Engineer: The target is coenzyme PQQ synthesis protein D (PqqD) from Actinomycetota.

Target sequence: MARIKDGFVLREVAGQAVVIATGEASEGFHGMVKLNGTGKRIWQGLTEGRTDDDIARDLAQEYGVSPERAAADVREFVEQVREAGFLAS

Starting minibinder: SLLKKEAKALIRRIMRYPRDFIDELLATEDDEDPELVRKLNAFLDAPDELARRYGYKFKGAGAKKKGKRPGAIIFDADELERLEKELDNQ

Predicted structure:
Amino acid sequence: MARIKDGFVLREVAGQAVVIATGEASEGFHGMVKLNGTGKRIWQGLTEGRTDDDIARDLAQEYGVSPERAAADVREFVEQVREAGFLAS
Amino acid sequence: SLLKKEAKALIRRIMRYPRDFIDELLATEDDEDPELVRKLNAFLDAPDELARRYGYKFKGAGAKKKGKRPGAIIFDADELERLEKELDNQ
């Protein structure tokens, strides 16, 4: 299952969700990530080790979108963070 | 040109701020601190300015699709350093 590495810290500043790498996460990544509302939900689910299907189900219910769109959004997000090297192997 | 010089200066700010700004972000408990908000917004707006005003993009900024914003924008200092070097070689 896809899970976000330890060491990332999520902070909200005036409603803006940002993630920074600290500790071991900062050894492979220097910078920060800006998340929108959907991205924040997916990010949090991945840090908790939830499956893509569970995250997508929650998104579809919360935002009132089709299951197909929610699944596509989660898949695209996971691919992006995988390419960035943010996932625990 | 003058626009290329400005684009490089913006890229350098994006590359140099992450460490110093991250330390401040972690140390400041007030989510509504005006100085923190100002610095964050300036930092986060820079990729759009780079792309729209100067015509330069980096991979982490993502691509907009019809009616859809990207879930994440990744500010990767190594990628930005590569972009700056490419501008120097033009």

Analyst: All structures here are predicted, and every binding outcome is computed from them rather than measured.

Engineer: What does p.Leu25Phe + p.Asp78Val do to the binder?

Analyst: Leu25 rests against target Arg11 and Ile20, while Asp78 grazes target His30. The variant scores below the start, which remains the template, our best design so far. Phe25 additionally reaches target Val13 and Val18, and Val78 makes no lasting contact. Extra packing does not guarantee improvement.

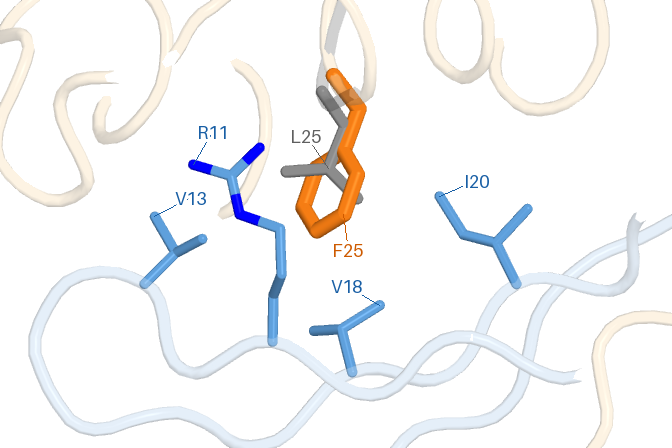
The p.Leu25Phe swap, old side chain gray and new orange, with target Arg11, Val13, Val18 and Ile20 in blue. The close-ups each come from a single predicted structure, whose polar contacts are dashed; the description keeps to bonds found in a majority of the models.

Engineer: And p.Asp31Glu + p.Asp76Thr?

Analyst: Loop residue Asp31 forms a salt bridge with target Arg11 and a backbone hydrogen bond with target Ala14; Asp76 touches target Phe29. Predicted affinity decreases sharply, and the binder cannot be placed reliably. Glutamate's extra length may disturb the bridge, but either swap could be responsible.

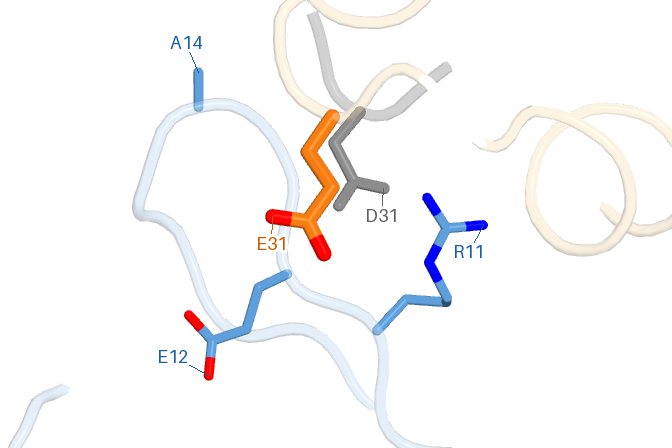
The p.Asp31Glu swap beside target Arg11, Glu12 and Ala14.

Engineer: What about p.Glu29Asp + p.Leu36Pro + p.Leu44Phe?

Analyst: Glu29 brushes target Arg11, while Leu36 and Leu44, in the second helix, meet target Val13 and Lys34 respectively. These swaps are predicted to weaken binding. Phe44 adds target Val18 and Met32, but Pro36 loses Val13, and binder Asp31 loses its salt bridge. Proline may distort the helix.

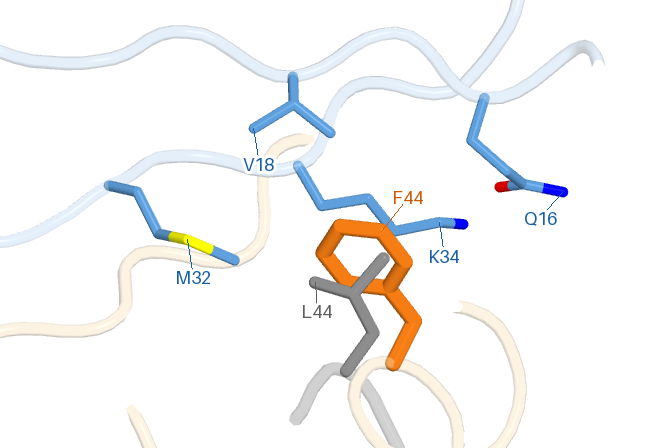
The p.Leu44Phe swap among target Gln16, Val18, Met32 and Lys34.

Engineer: How does p.Leu25Gln + p.Thr28Asp fare?

Analyst: Both original residues hydrogen-bond through their backbones to target Arg11, and Leu25 also covers target Ile20. The variant scores far below the template, with no dependable binding arrangement. Polar glutamine plausibly suits that greasy patch poorly, though the pair leaves the cause open.

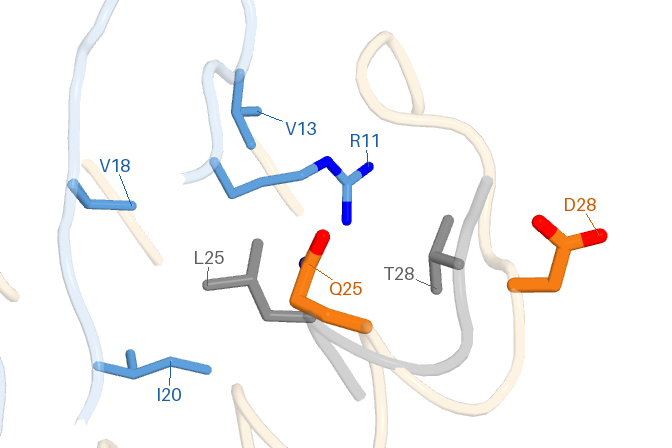
The p.Leu25Gln + p.Thr28Asp variant overlaid on the template's pose, with target Arg11, Val13, Val18 and Ile20.

Engineer: And p.Phe43His + p.Arg69Ser + p.Ile73Asp?

Analyst: Phe43 contacts target Met32, binder Arg69 skims target Asn36, and Ile73 pairs backbones with target Lys34. The calculation disfavors this variant. Those contacts survive, although binder Pro70 loses its hydrogen bond to Asn36. Aspartate's poor fit in strands may contribute.

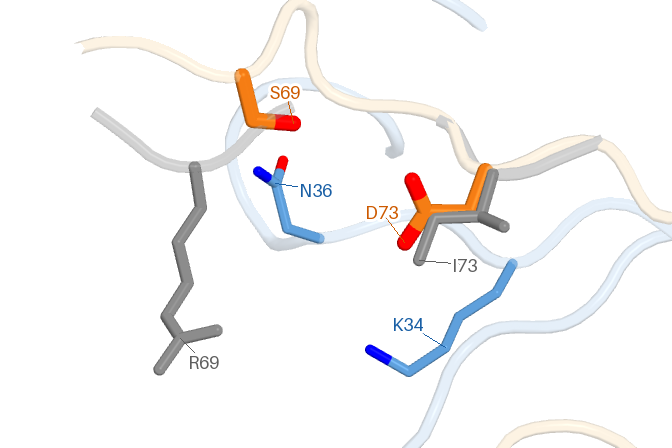
The p.Arg69Ser + p.Ile73Asp swaps near target Lys34 and Asn36.

Engineer: What happens with p.Lys57Arg + p.Gly71Pro + p.Phe75Tyr?

Analyst: Lys57 has no stable target contact; Gly71 and Phe75 pair backbones with target Asn36 and Met32 respectively. Predicted affinity increases, making this the template. Both pairings persist, while Pro71 gains packing against target Phe77 and Tyr75 against target Lys34. That packing or a stiffer loop may help, but no swap earns individual credit.

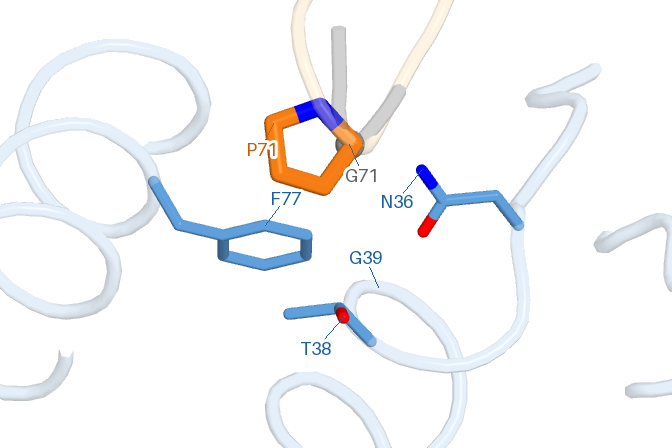
The p.Gly71Pro swap with target Asn36, Thr38, Gly39 and Phe77.

Engineer: What about p.Ala72Ile?

Analyst: Ala72, on the binder's strand, touches target Phe77 and hydrogen-bonds through its backbone to target Gln80. The swap is expected to reduce affinity. Ile72 reaches target Val33 and Leu35, but that bond disappears, and binder Ile74 loses Val33 and Gln80. The added bulk may displace its neighbor.

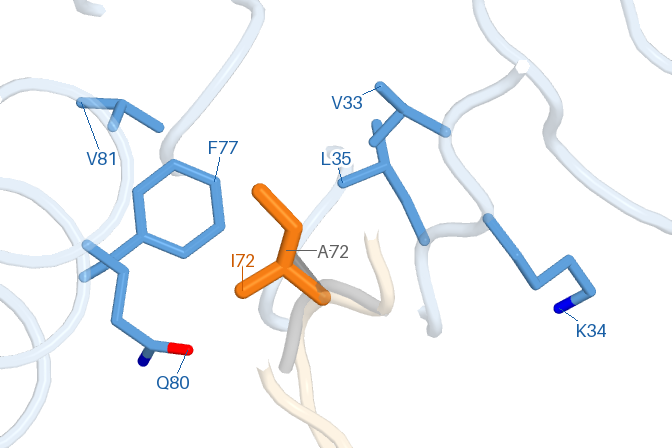
The p.Ala72Ile swap among target Val33, Leu35, Phe77 and Gln80.

Engineer: And p.Ala72Leu?

Analyst: It replaces the same alanine beside target Phe77 and Gln80, and also scores below the template. Leu72 makes the contacts isoleucine does, with the same losses at binder Ile74, suggesting that size matters more than branching here.

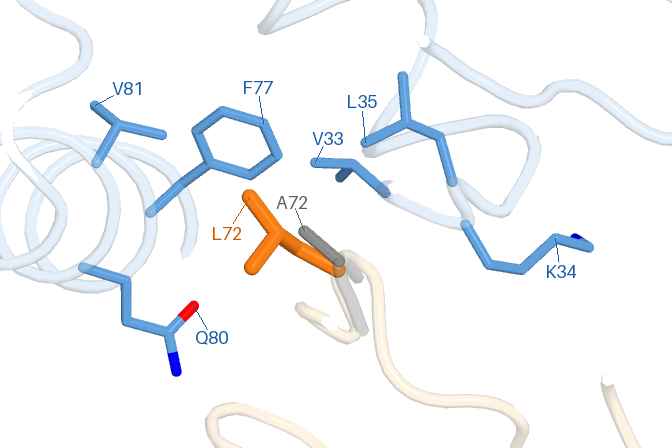
The p.Ala72Leu swap among target Val33, Leu35, Phe77 and Gln80.

Engineer: How about p.Pro18Met + p.Ala72Ile?

Analyst: Pro18, in the first helix, lacks a consistent target partner, while Ala72 adjoins target Phe77 and Gln80. The pair is predicted to strengthen binding and becomes the template. Met18 lies against target Gly31, Ile72 contacts target Val33, Leu35 and Phe77, and binder Phe21 gains target Val18. Since Ile72 alone is disfavored, Met18 makes the difference, perhaps by seating the helix better. Whether Ile72 helps alongside it is unknown.

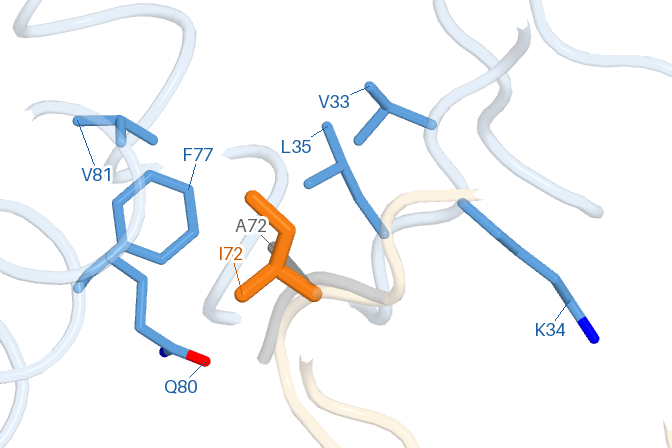
This variant's p.Ala72Ile swap with target Val33, Leu35, Phe77 and Gln80.

Engineer: What does p.Arg69Lys do?

Analyst: Binder Arg69 makes a backbone hydrogen bond to target Asn36 and sits near the similarly positive target Lys34. Predicted affinity is essentially unchanged, so the template stays. Lys69 keeps the bond, which presumably depends little on the side chain.

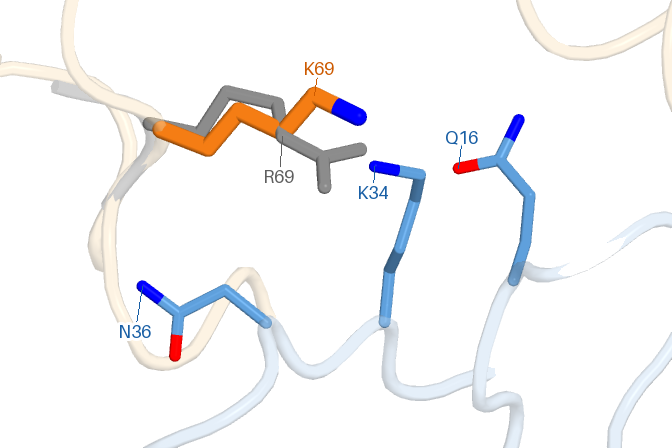
The p.Arg69Lys swap near target Gln16, Lys34 and Asn36.

Engineer: And p.Phe43Leu + p.Arg69Lys?

Analyst: Phe43 leans on target Met32, and binder Arg69 bonds to target Asn36. The variant scores about level with the template. Both contacts remain, so leucine seems hydrophobic enough to replace the ring.

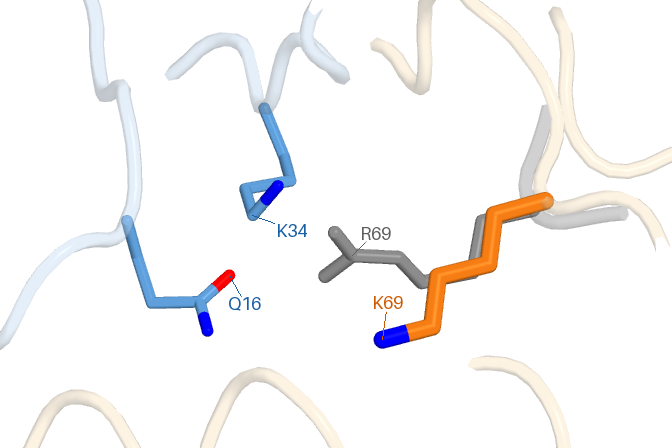
This variant's p.Arg69Lys swap beside target Gln16 and Lys34.

Engineer: What about p.Arg69Lys + p.Pro71Gly?

Analyst: Both original loop residues hydrogen-bond to target Asn36. The calculation shows no real preference, and the template stands. Lys69 forms salt bridges with target Asp73 and Glu76, and Gly71 retains Asn36. Greater loop flexibility might offset the new contacts.

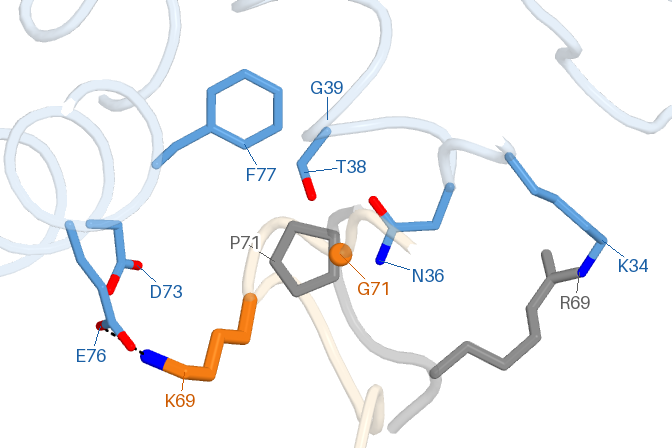
The p.Arg69Lys + p.Pro71Gly swaps with target Asn36, Thr38, Asp73 and Glu76.

Engineer: And p.Ala63Gly?

Analyst: Ala63 occupies a loop without persistent target contact. Predicted affinity holds about steady, and the swap is not kept. Gly63 is equally uninvolved, which probably explains it.

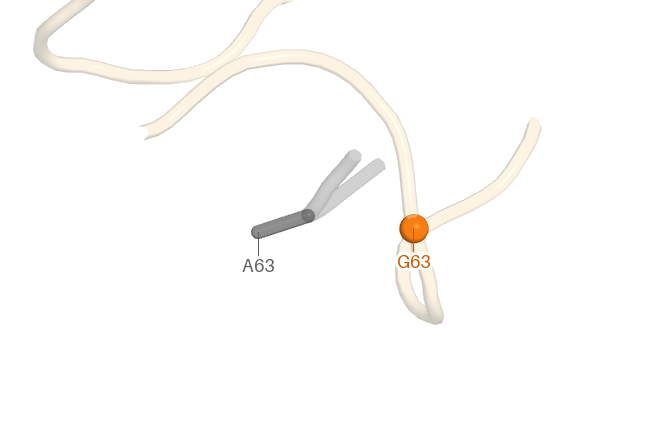
The p.Ala63Gly swap, with no target residue close enough to draw.

Engineer: How does p.Pro47Ala fare?

Analyst: Pro47, in the second helix, has no regular target partner. The swap is expected to enhance affinity and joins the template. Ala47 has no partner either, but binder Leu40 gains target Val18 and Met32. Replacing proline may let the helix settle more snugly.

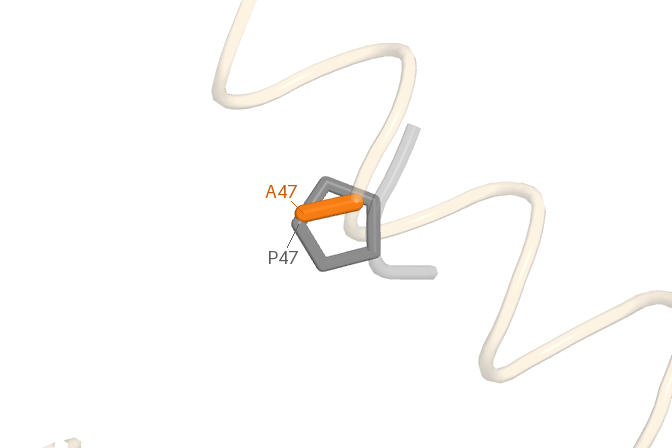
The p.Pro47Ala swap, with no target residue within drawing range.

Engineer: What about p.Thr28Asp alone?

Analyst: Thr28 hydrogen-bonds through its backbone to target Arg11. The variant scores roughly the same, leaving the template in place. Asp28 preserves the bond. This points toward Gln25 as the problem in the earlier pair, although the template has since changed.

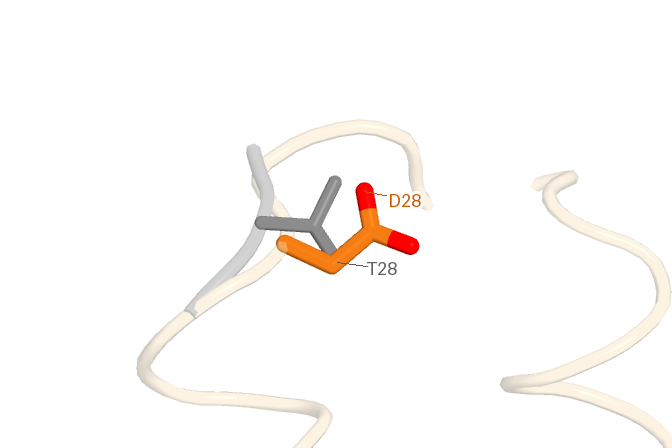
The p.Thr28Asp swap, with no target residue near enough to show.

Engineer: And p.Ile74Val?

Analyst: Strand residue Ile74 nestles against target Phe29 and Phe86. Predicted binding stays much the same, and the template is retained. Val74 touches both rings, so the smaller hydrophobic side chain apparently suffices.

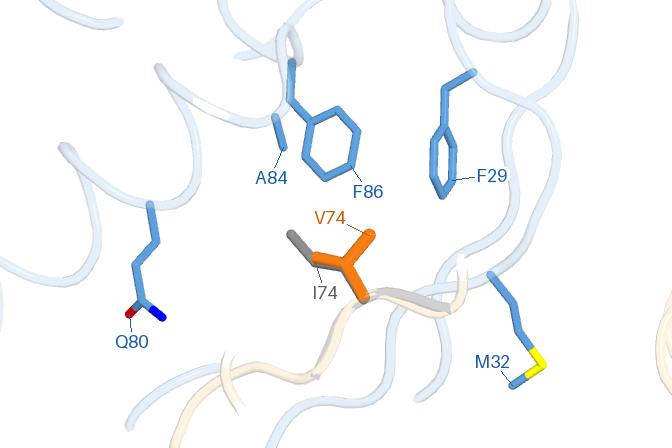
The p.Ile74Val swap among target Phe29, Met32, Gln80, Ala84 and Phe86.

Engineer: Which design is best overall?

Analyst: The one carrying p.Pro18Met + p.Pro47Ala + p.Lys57Arg + p.Gly71Pro + p.Ala72Ile + p.Phe75Tyr. It scores far above the start, with a confidently predicted interface.

Final sequence: SLLKKEAKALIRRIMRYMRDFIDELLATEDDEDPELVRKLNAFLDAADELARRYGYRFKGAGAKKKGKRPPIIIYDADELERLEKELDNQ

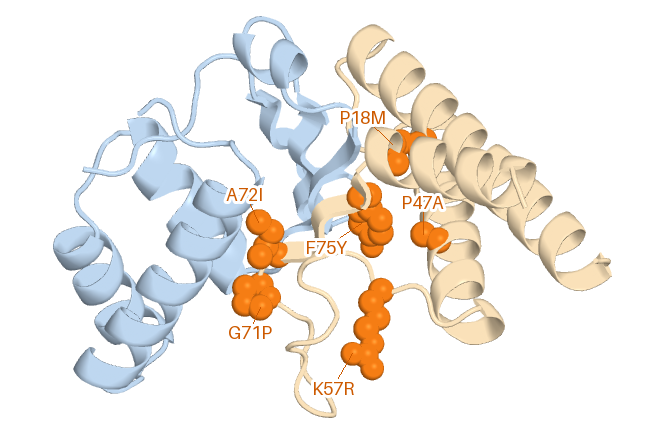
The final complex, target pale blue and binder pale orange, with side chains that differ from the start as orange spheres.

Engineer: What does this target want from a binder?

Analyst: The predictions favor backbone pairing from binder positions 71, 73, 75 and 77 to target Asn36, Lys34, Met32 and His30, with hydrophobic residues at 72 and 74 facing the target's phenylalanines. Nonpolar binder positions 21, 22, 25, 36, 40 and 43 cover target Val13, Val18, Ile20 and Met32, while binder Asp31 supplies a negative charge for target Arg11.

In the binder's helices, they favor alanine over proline at 47 and, alongside Ile72, methionine over proline at 18. Smaller hydrophobic residues are tolerated at 43 and 74, but enlarging 72 alone is disfavored. Evidence from combined swaps also cautions against replacing Leu25, altering Asp31 and Asp76 together, or placing proline at 36 or aspartate at 73.